# Reading an antibody interface on a bacterial KTSC domain

The surface this antibody Fv covers on a bacterial KTSC domain-containing protein spans a helix, parts of the neighbouring strands, and loops near both ends of the sequence. It mixes small polar residues with aromatic rings and positively charged side chains. All structures and binding outcomes here are predicted, not measured.

Target sequence: MTNWTESPESSNITRFGYDEASQVLFVEFKNGSVYQYFDVPSTLFEQMKAAPSKGGFLAQNIKGTYRYART

Starting Fv: VH: QVELVQSGAEVKKPGESLKISCKGSGYNFEPGGLGWVRQAPGKGLEWMGIIYPYSGDTRYSPSFQGQVTISADKSISTAYLQWSSLKASDTAMYYCATNPLPELAFDYWGQGTLVTVSS VL: DIALTQPASVSGSPGQSITISCTGTSSDVGAGFEVSWYQQHPGKAPKLMIYDVDLRASGVSNRFSGSKSGNTASLTISGLQAEDEADYYCSSYDRSLKVSVFGGGTKLTVL

Here is the predicted structure of the unmutated complex.
């Protein structure tokens, strides 16, 4: 697990992080839940960091496309 | 707190146009996506489509593709559902709702806008 | 005009458990974990009860639980109470169409 990017401007995401070795995107939501999205390309993670809405990006490009687990 | 407030009830005739609105309240309004759901009188819920306000991209259920237009104005946290030519079969309750993160599930719902189209 | 299949109605007595089924296809219910359940009382907007197959929405009683096997999701309500009488809808994301779909709805009667 590399590092977390804080998302203070998002109403729904507290922070998110990416592990390049395993290609796992980690997302911590405002309700405290943490999700792992598997096989996410690093280029998509970079796009998420640049997106004006982290929640919108996640919903449009990640959710429904990649398998995930909850912790 | 995110709250969705919809425009008021409408009584229209077939062939007329209509645009109804859904305004998010609160400075933190940033939904993952904003969807529209139809419920005809006495019938079930129908997923119509969704807009992702940050990109402006839309996706429609096949049943509604070409039947309505979904749009948004992010600067005022408002989404719209629009018909160019109403039909009697468009009579229904219309809800806006937002996808919660982490899911495509609608966690926040507007109060509904009743649209009545009668000859 | 694709809809997930739910029974039109189910009934149970106070204190019992009931289960409502929601059957789709391998492209929706069977494709992932994007299944949710909504409760709707007459004259009111739907309320999210369960998302991600089995996670309860904020403030939802632990009497409500969800599960999935293959192309069928299930909502189970234990300790049935009068206020549970409502319409229940499942919903799933369809990965081939890249949109969501609702089930036809189930009217729960508490006798």
């Amino acid at each position: 697990m590399t590092n977390w990017t804080e998302s203070p401007e998002s109403s729904n995401i507290t922070r998110f992080g990416y592990d390049e070795a395993s290609q796992v995107l980690f997302v911590e939501f405002k309700n405290g839940s943490v999700y792992q999205y598997f096989d996410v390309p690093s280029t998509l993670f970079e796009q998420m960091k640049a997106a004006p809405s982290k929640g919108g990006f996640l919903a449009q490009n990640i959710k429904g496309t990649y398998r995930y687990a909850r912790t | 707190q995110v709250e969705l407030v919809q425009s008021g009830a409408e009584v229209k005739k077939p062939g007329e146009s209509l645009k109804i609105s859904c305004k998010g309240s609160g400075y933190n309004f940033e939904p993952g996506g904003l969807g529209w759901v139809r419920q005809a009188p006495g019938k079930g819920l129908e997923w119509m489509g969704i807009i992702y306000p940050y990109s402006g991209d839309t996706r429609y259920s096949p049943s509604f593709q070409g039947q309505v237009t979904i749009s948004a104005d992010k600067s005022i946290s408002t989404a719209y559902l629009q018909w160019s030519s109403l039909k009697a079969s468009d009579t229904a309750m219309y809800y806006c709702a937002t996808n919660p993160l982490p899911e495509l599930a609608f966690d926040y719902w507007g109060q509904g806008t009743l649209v009545t189209v009668s000859s | 005009d694709i809809a997930l299949t739910q029974p039109a109605s189910v009934s149970g007595s106070p204190g019992q458990s009931i289960t409502i089924s929601c059957t789709g296809t391998s492209s929706d219910v069977g494709a992932g974990f994007e299944v949710s359940w909504y409760q709707q009382h007459p004259g009111k907007a739907p309320k999210l009860m369960i998302y991600d197959v089995d996670l309860r929405a904020s403030g939802v009683s632990n009497r409500f639980s969800g599960s999935k096997s293959g192309n069928t999701a299930s909502l189970t309500i234990s300790g049935l109470q009068a206020e549970d009488e409502a319409d229940y809808y499942c919903s799933s994301y369809d990965r081939s169409l890249k949109v969501s779909v609702f089930g036809g709805g189930t009217k729960l009667t508490v006798l």

H: and L: mark the antibody's heavy and light chains, each numbered sequentially, and target residues have no prefix. Each design is compared with the parent sequence, the best one so far.

## 1. H:N28->R / H:S55->P / H:L104->I

These substitutions fall in the heavy-chain binding loops CDR-H1, CDR-H2 and CDR-H3, respectively. The starting Fv cannot be placed reliably on the target, so the old contacts are unknown. The design is inferior by the score and is dropped. Its placement is also uncertain, so contacts cannot explain the loss.

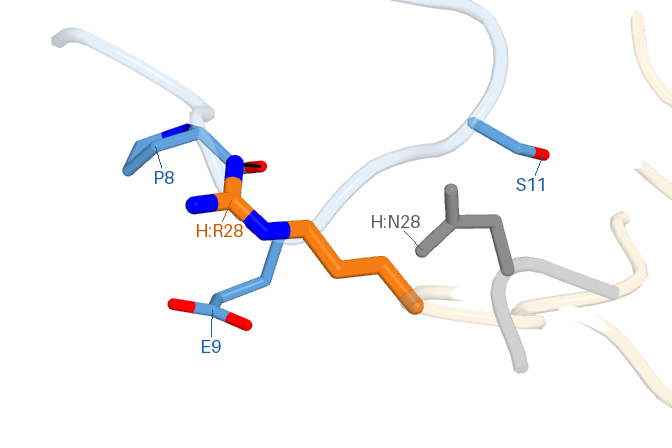
H:N28->R near target P8, E9 and S11, with the old side chain gray, the new one orange and target residues blue. These views use one predicted model apiece and draw its polar contacts as dashes; the discussion ignores those that don't recur across predictions.

## 2. H:P102->G

Glycine replaces a CDR-H3 proline whose contacts are likewise uncertain. The substitution is expected to hurt, and proline stays. No dependable pose emerges, though glycine may loosen a loop that benefits from rigidity.

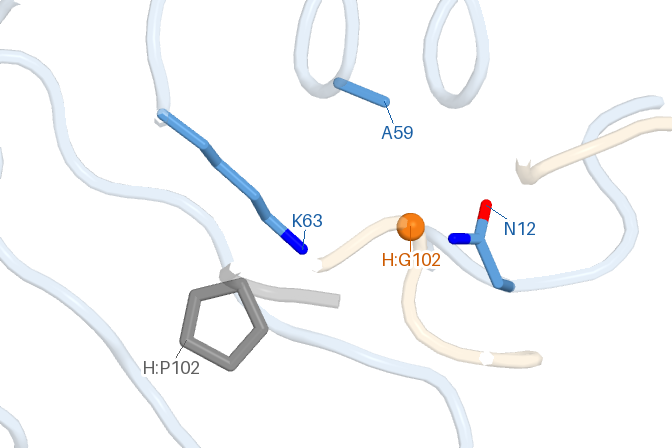
H:P102->G with target N12, A59 and K63, the old binder overlaid on the new pose.

## 3. H:P31->D

In CDR-H1, another proline without assignable contacts becomes aspartate. This is a predicted gain, and the design becomes the parent sequence.

The complex now has a defined pose. H:D31 hydrogen-bonds to the backbone of S11 and the side chains of S11 and S53, and rests against S11 and G55. A small hydrogen-bond acceptor plausibly suits this serine-rich patch, and removing proline may also free the backbone.

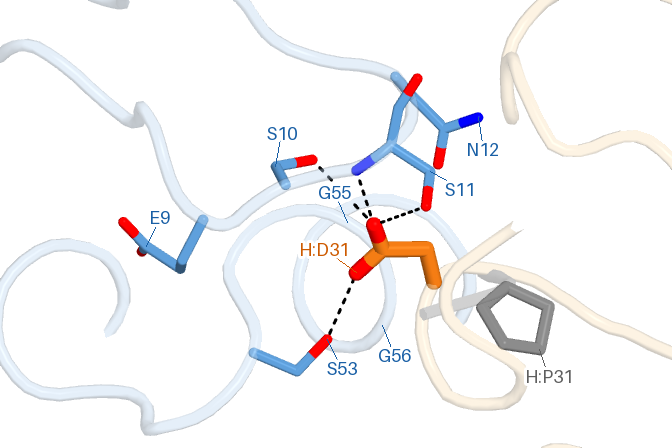
H:P31->D among target S11, N12, S53 and G55.

## 4. H:P100->L / H:E103->G / L:Y93->W

In CDR-H3, H:P100 hydrogen-bonds to N12 through its backbone, while H:E103 only grazes Y35, K63 and Y68. In CDR-L3, L:Y93 lies against G64. The combination is strongly favored by the calculation, and all three substitutions carry forward.

H:L100 keeps the backbone bond and adds packing against N12, the H:G103 backbone bonds to K63, and L:W93 both touches G64 and bonds to its backbone. Elsewhere, hydrogen bonds form from the H:D31 backbone to N12, H:N99 to K63 and L:Y51 to N31, while L:R95 loses its bond to G64. A more adaptable CDR-H3 may seat the Fv better, but no single substitution can be credited.

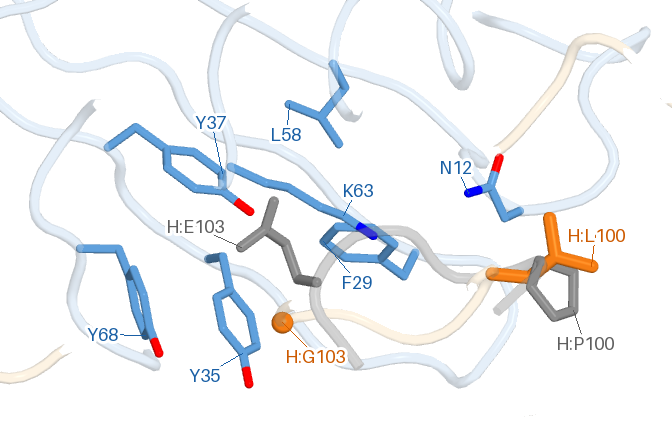
H:E103->G / H:P100->L with target N12, Y35, K63 and Y68.

## 5. H:N28->Q

This substitution lengthens a CDR-H1 residue whose backbone hydrogen-bonds to S11. It is predicted to be harmless but offers no advantage, so the parent sequence stands. Glutamine keeps that bond, although H:D31 loses its backbone bond to N12. A main-chain contact probably depends little on which amide side chain is attached.

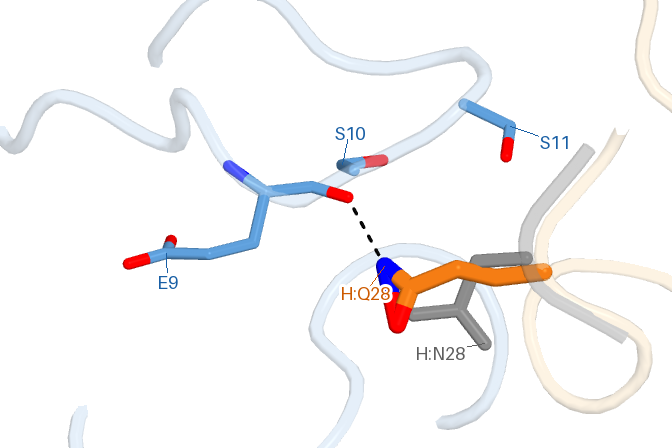
H:N28->Q beside target E9, S10 and S11.

## 6. H:L104->W

Tryptophan replaces the CDR-H3 leucine that sits against K63 and G64. The result is a predicted loss, and leucine is retained. H:W104 makes no consistent target contact, suggesting that its broad, rigid ring cannot settle where leucine fits.

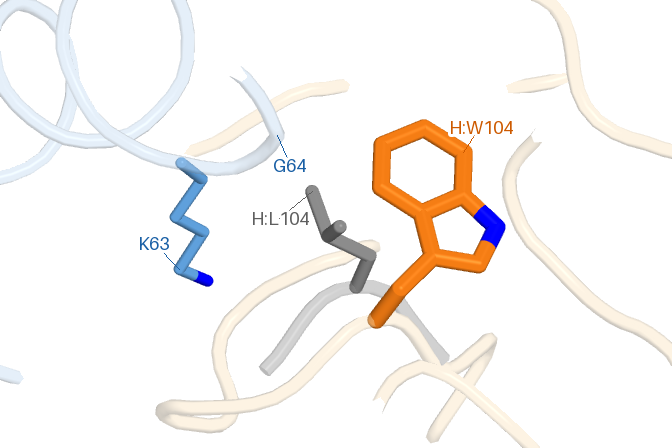
H:L104->W beside target K63 and G64.

## 7. H:D31->S

Serine replaces the aspartate that bonds to S11 and S53 and, through its backbone, to N12 and G56. The score is essentially level, and aspartate stays. H:S31 still touches S11 and bonds to the backbones of S11 and G56, but gives up the other bonds. A small polar residue seems sufficient here, even without a charge.

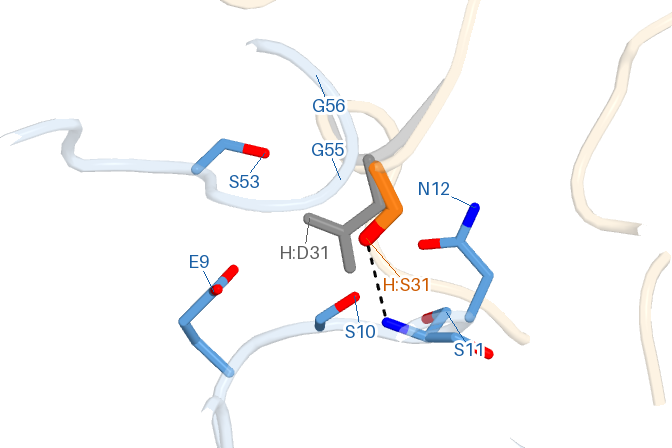
H:D31->S among target S11, N12, S53 and G56.

## 8. H:G32->Y

A CDR-H1 glycine that just brushes G56 and A59 becomes tyrosine. The calculation strongly disfavors this design, and it is set aside.

H:Y32 hydrogen-bonds to S11 and presses against N12, but the backbone bonds from H:N28 to S11 and from H:E30 to S53 and G56 disappear. The ring probably displaces the loop, gaining its own contacts at its neighbours' expense.

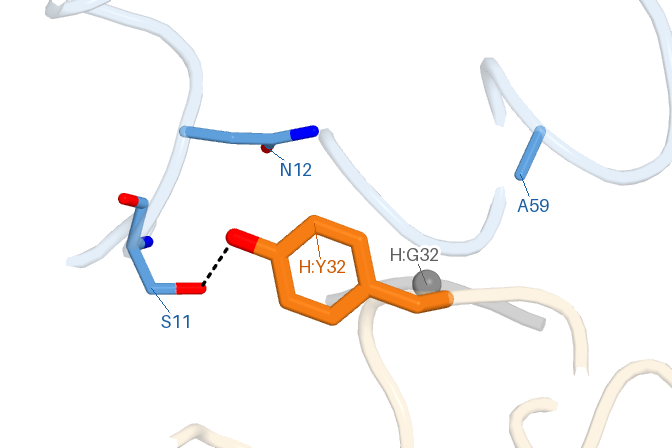
H:G32->Y with target S11, N12 and A59.

## 9. H:G32->Y / H:Y52->L / H:S55->Q

The same tyrosine comes with two substitutions in CDR-H2, where H:Y52 lies against A59 and Q60 and H:S55 hydrogen-bonds to Q60. The predicted loss is large, leaving the parent sequence unchanged.

H:Y32 repeats its contacts, and the same CDR-H1 backbone bonds vanish. H:L52 touches Q60 but not A59, while H:Q55 meets Q60 through packing and a backbone bond. New contacts from H:D31 to G55 and G56, and from L:F33 to A69, do not compensate. Design 8 suggests the tyrosine could explain the loss, leaving the CDR-H2 effects unresolved.

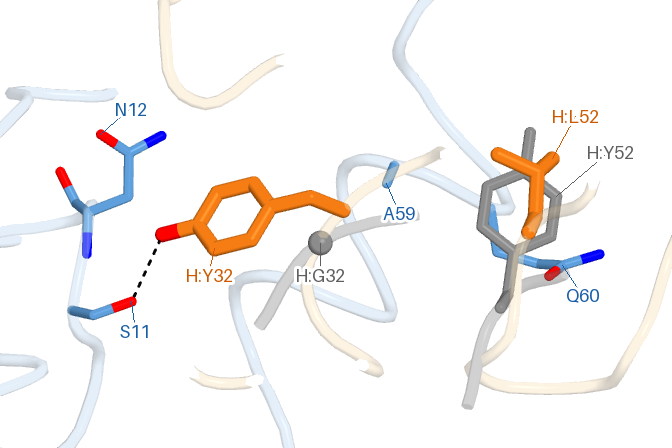
H:G32->Y / H:Y52->L with target S11, N12, A59 and Q60.

## 10. L:A31->D

Aspartate replaces a CDR-L1 alanine that has no lasting target contact. The calculation is indifferent, and alanine remains. L:D31 does form a salt bridge with R67, but the cost of stripping water from both charges may cancel their attraction.

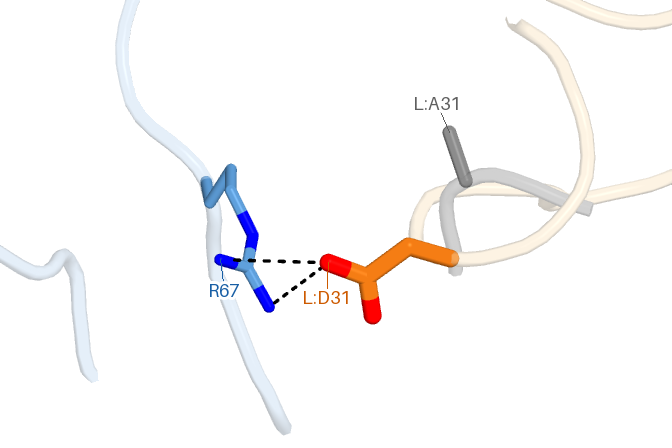
L:A31->D with target R67, the old binder overlaid on the new pose.

## 11. H:G33->I

Isoleucine replaces a CDR-H1 glycine that scarcely reaches A59. The substitution is expected to help and joins the parent sequence.

H:I33 nestles against A59, and this nonpolar packing apparently outweighs losing the H:D31 backbone bond to N12 and the H:L104 contact with G64. Compare H:G32, where added bulk is disfavored: adjacent glycines can have very different room around them.

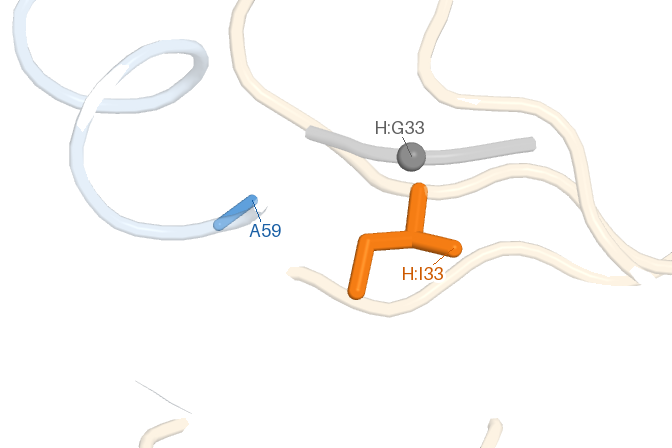
H:G33->I beside target A59.

## 12. L:F33->A

This substitution removes a CDR-L1 ring lying across Y66, R67 and Y68. Its predicted effect is neutral, and it is not adopted. Alanine only skims Y68, so the ring's contacts seem to contribute less than their extent suggests.

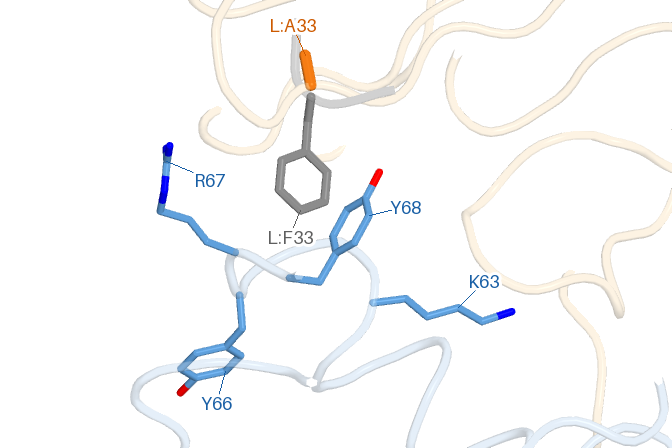
L:F33->A with target K63, Y66, R67 and Y68.

## 13. H:D31->R / H:D57->S / H:L100->P

In the parent sequence, H:D31 bonds to S11 and S53, H:D57 in CDR-H2 bonds to Q60, and H:L100 leans on N12. The design is far inferior by the score and is discarded.

H:R31 touches S10, S11 and G55 without hydrogen-bonding, H:S57 hardly reaches Q60, and H:P100 keeps only its backbone bond to N12. Bonds from H:N28 to S11, H:E30 to S53 and H:N99 to K63 also go, although L:E34 gains contact with Y68. The thinner polar network probably matters, but the blame cannot be apportioned.

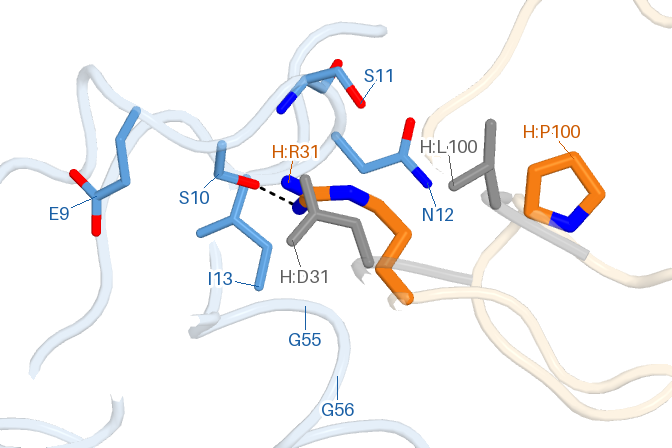
H:D31->R / H:L100->P with target S10, S11, N12 and G55.

## 14. H:D31->H / H:Y52->K / L:R95->V

These substitutions replace the aspartate bonded to S11 and S53, the tyrosine over A59 and Q60, and a CDR-L3 arginine near the like-charged R67. Together they are predicted to be very harmful, and none is kept.

H:H31 bonds to S53 and G56 but leaves S11. H:K52 touches Q60 and bonds to the K63 backbone, while L:V95 grazes R67. H:E30 and H:I33 gain contacts, yet H:N28 loses its bond to S11, and H:E30 and H:Y54 lose hold of S53. The heavy-chain loops may shift enough to outweigh any relief of charge repulsion.

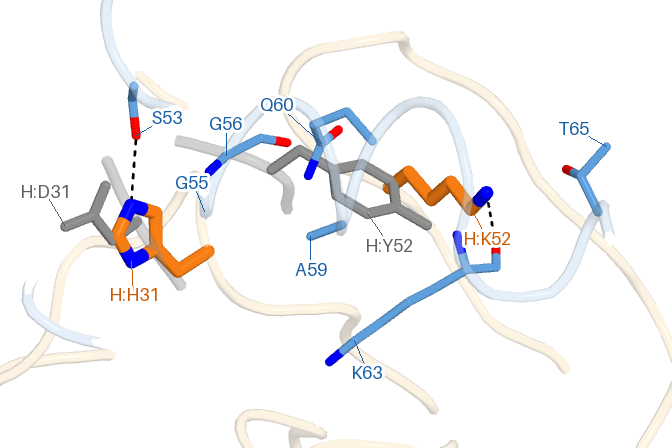
H:D31->H / H:Y52->K with target S53, G56, A59, Q60 and K63.

## 15. L:R95->K

The arginine near R67 now changes alone, keeping its positive charge. The design scores about the same, so the parent sequence stands. Lysine makes no persistent target contact, which suggests that the original repulsion costs little.

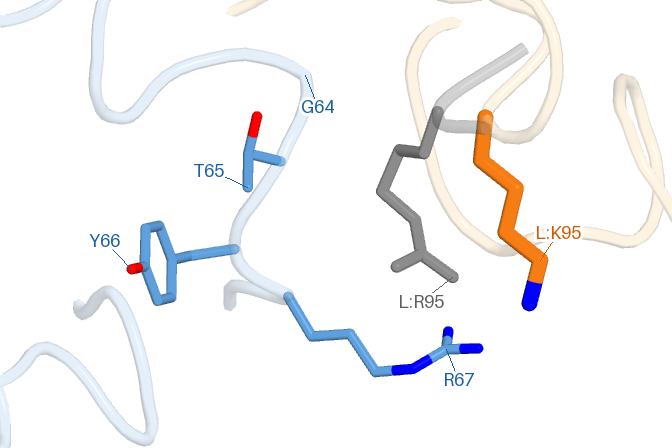
L:R95->K with target G64, T65, Y66 and R67.

## What this target wants

Design 11 is the overall best, far superior to the start by the score and with a confidently predicted interface. It carries H:P31->D / H:G33->I / H:P100->L / H:E103->G / L:Y93->W.

Final Fv: VH: QVELVQSGAEVKKPGESLKISCKGSGYNFEDGILGWVRQAPGKGLEWMGIIYPYSGDTRYSPSFQGQVTISADKSISTAYLQWSSLKASDTAMYYCATNLLPGLAFDYWGQGTLVTVSS VL: DIALTQPASVSGSPGQSITISCTGTSSDVGAGFEVSWYQQHPGKAPKLMIYDVDLRASGVSNRFSGSKSGNTASLTISGLQAEDEADYYCSSWDRSLKVSVFGGGTKLTVL

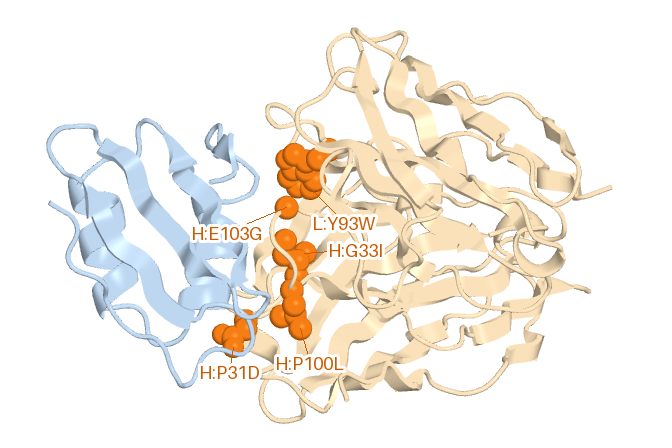
The final complex, with the target pale blue, the binder pale orange and side chains that differ from the start as orange spheres.

The predictions favor a CDR-H1 lying close against S11, S53 and the helix, with small polar aspartate or serine at H:31, glycine at H:32 and nonpolar isoleucine at H:33. Around N12, K63 and G64, they favor H:L100, H:G103 and L:W93 as a set, along with leucine at H:104. Proline is preferred to glycine at H:102, where it rests on F29 and Y35.

In the final model, H:Y52 and H:Y54 cover the helix, and H:S55 and H:D57 bond to Q60. Acidic L:D52 and L:D54 pair with R70, although no design tests them.

The calculations argue against tyrosine at H:32, tryptophan at H:104, proline at H:31, and the combinations that put larger residues at H:31. They are largely indifferent to the single light-chain substitutions near R67. Above all, they favor adding contacts in ways that leave CDR-H1 bonded to S11 and S53.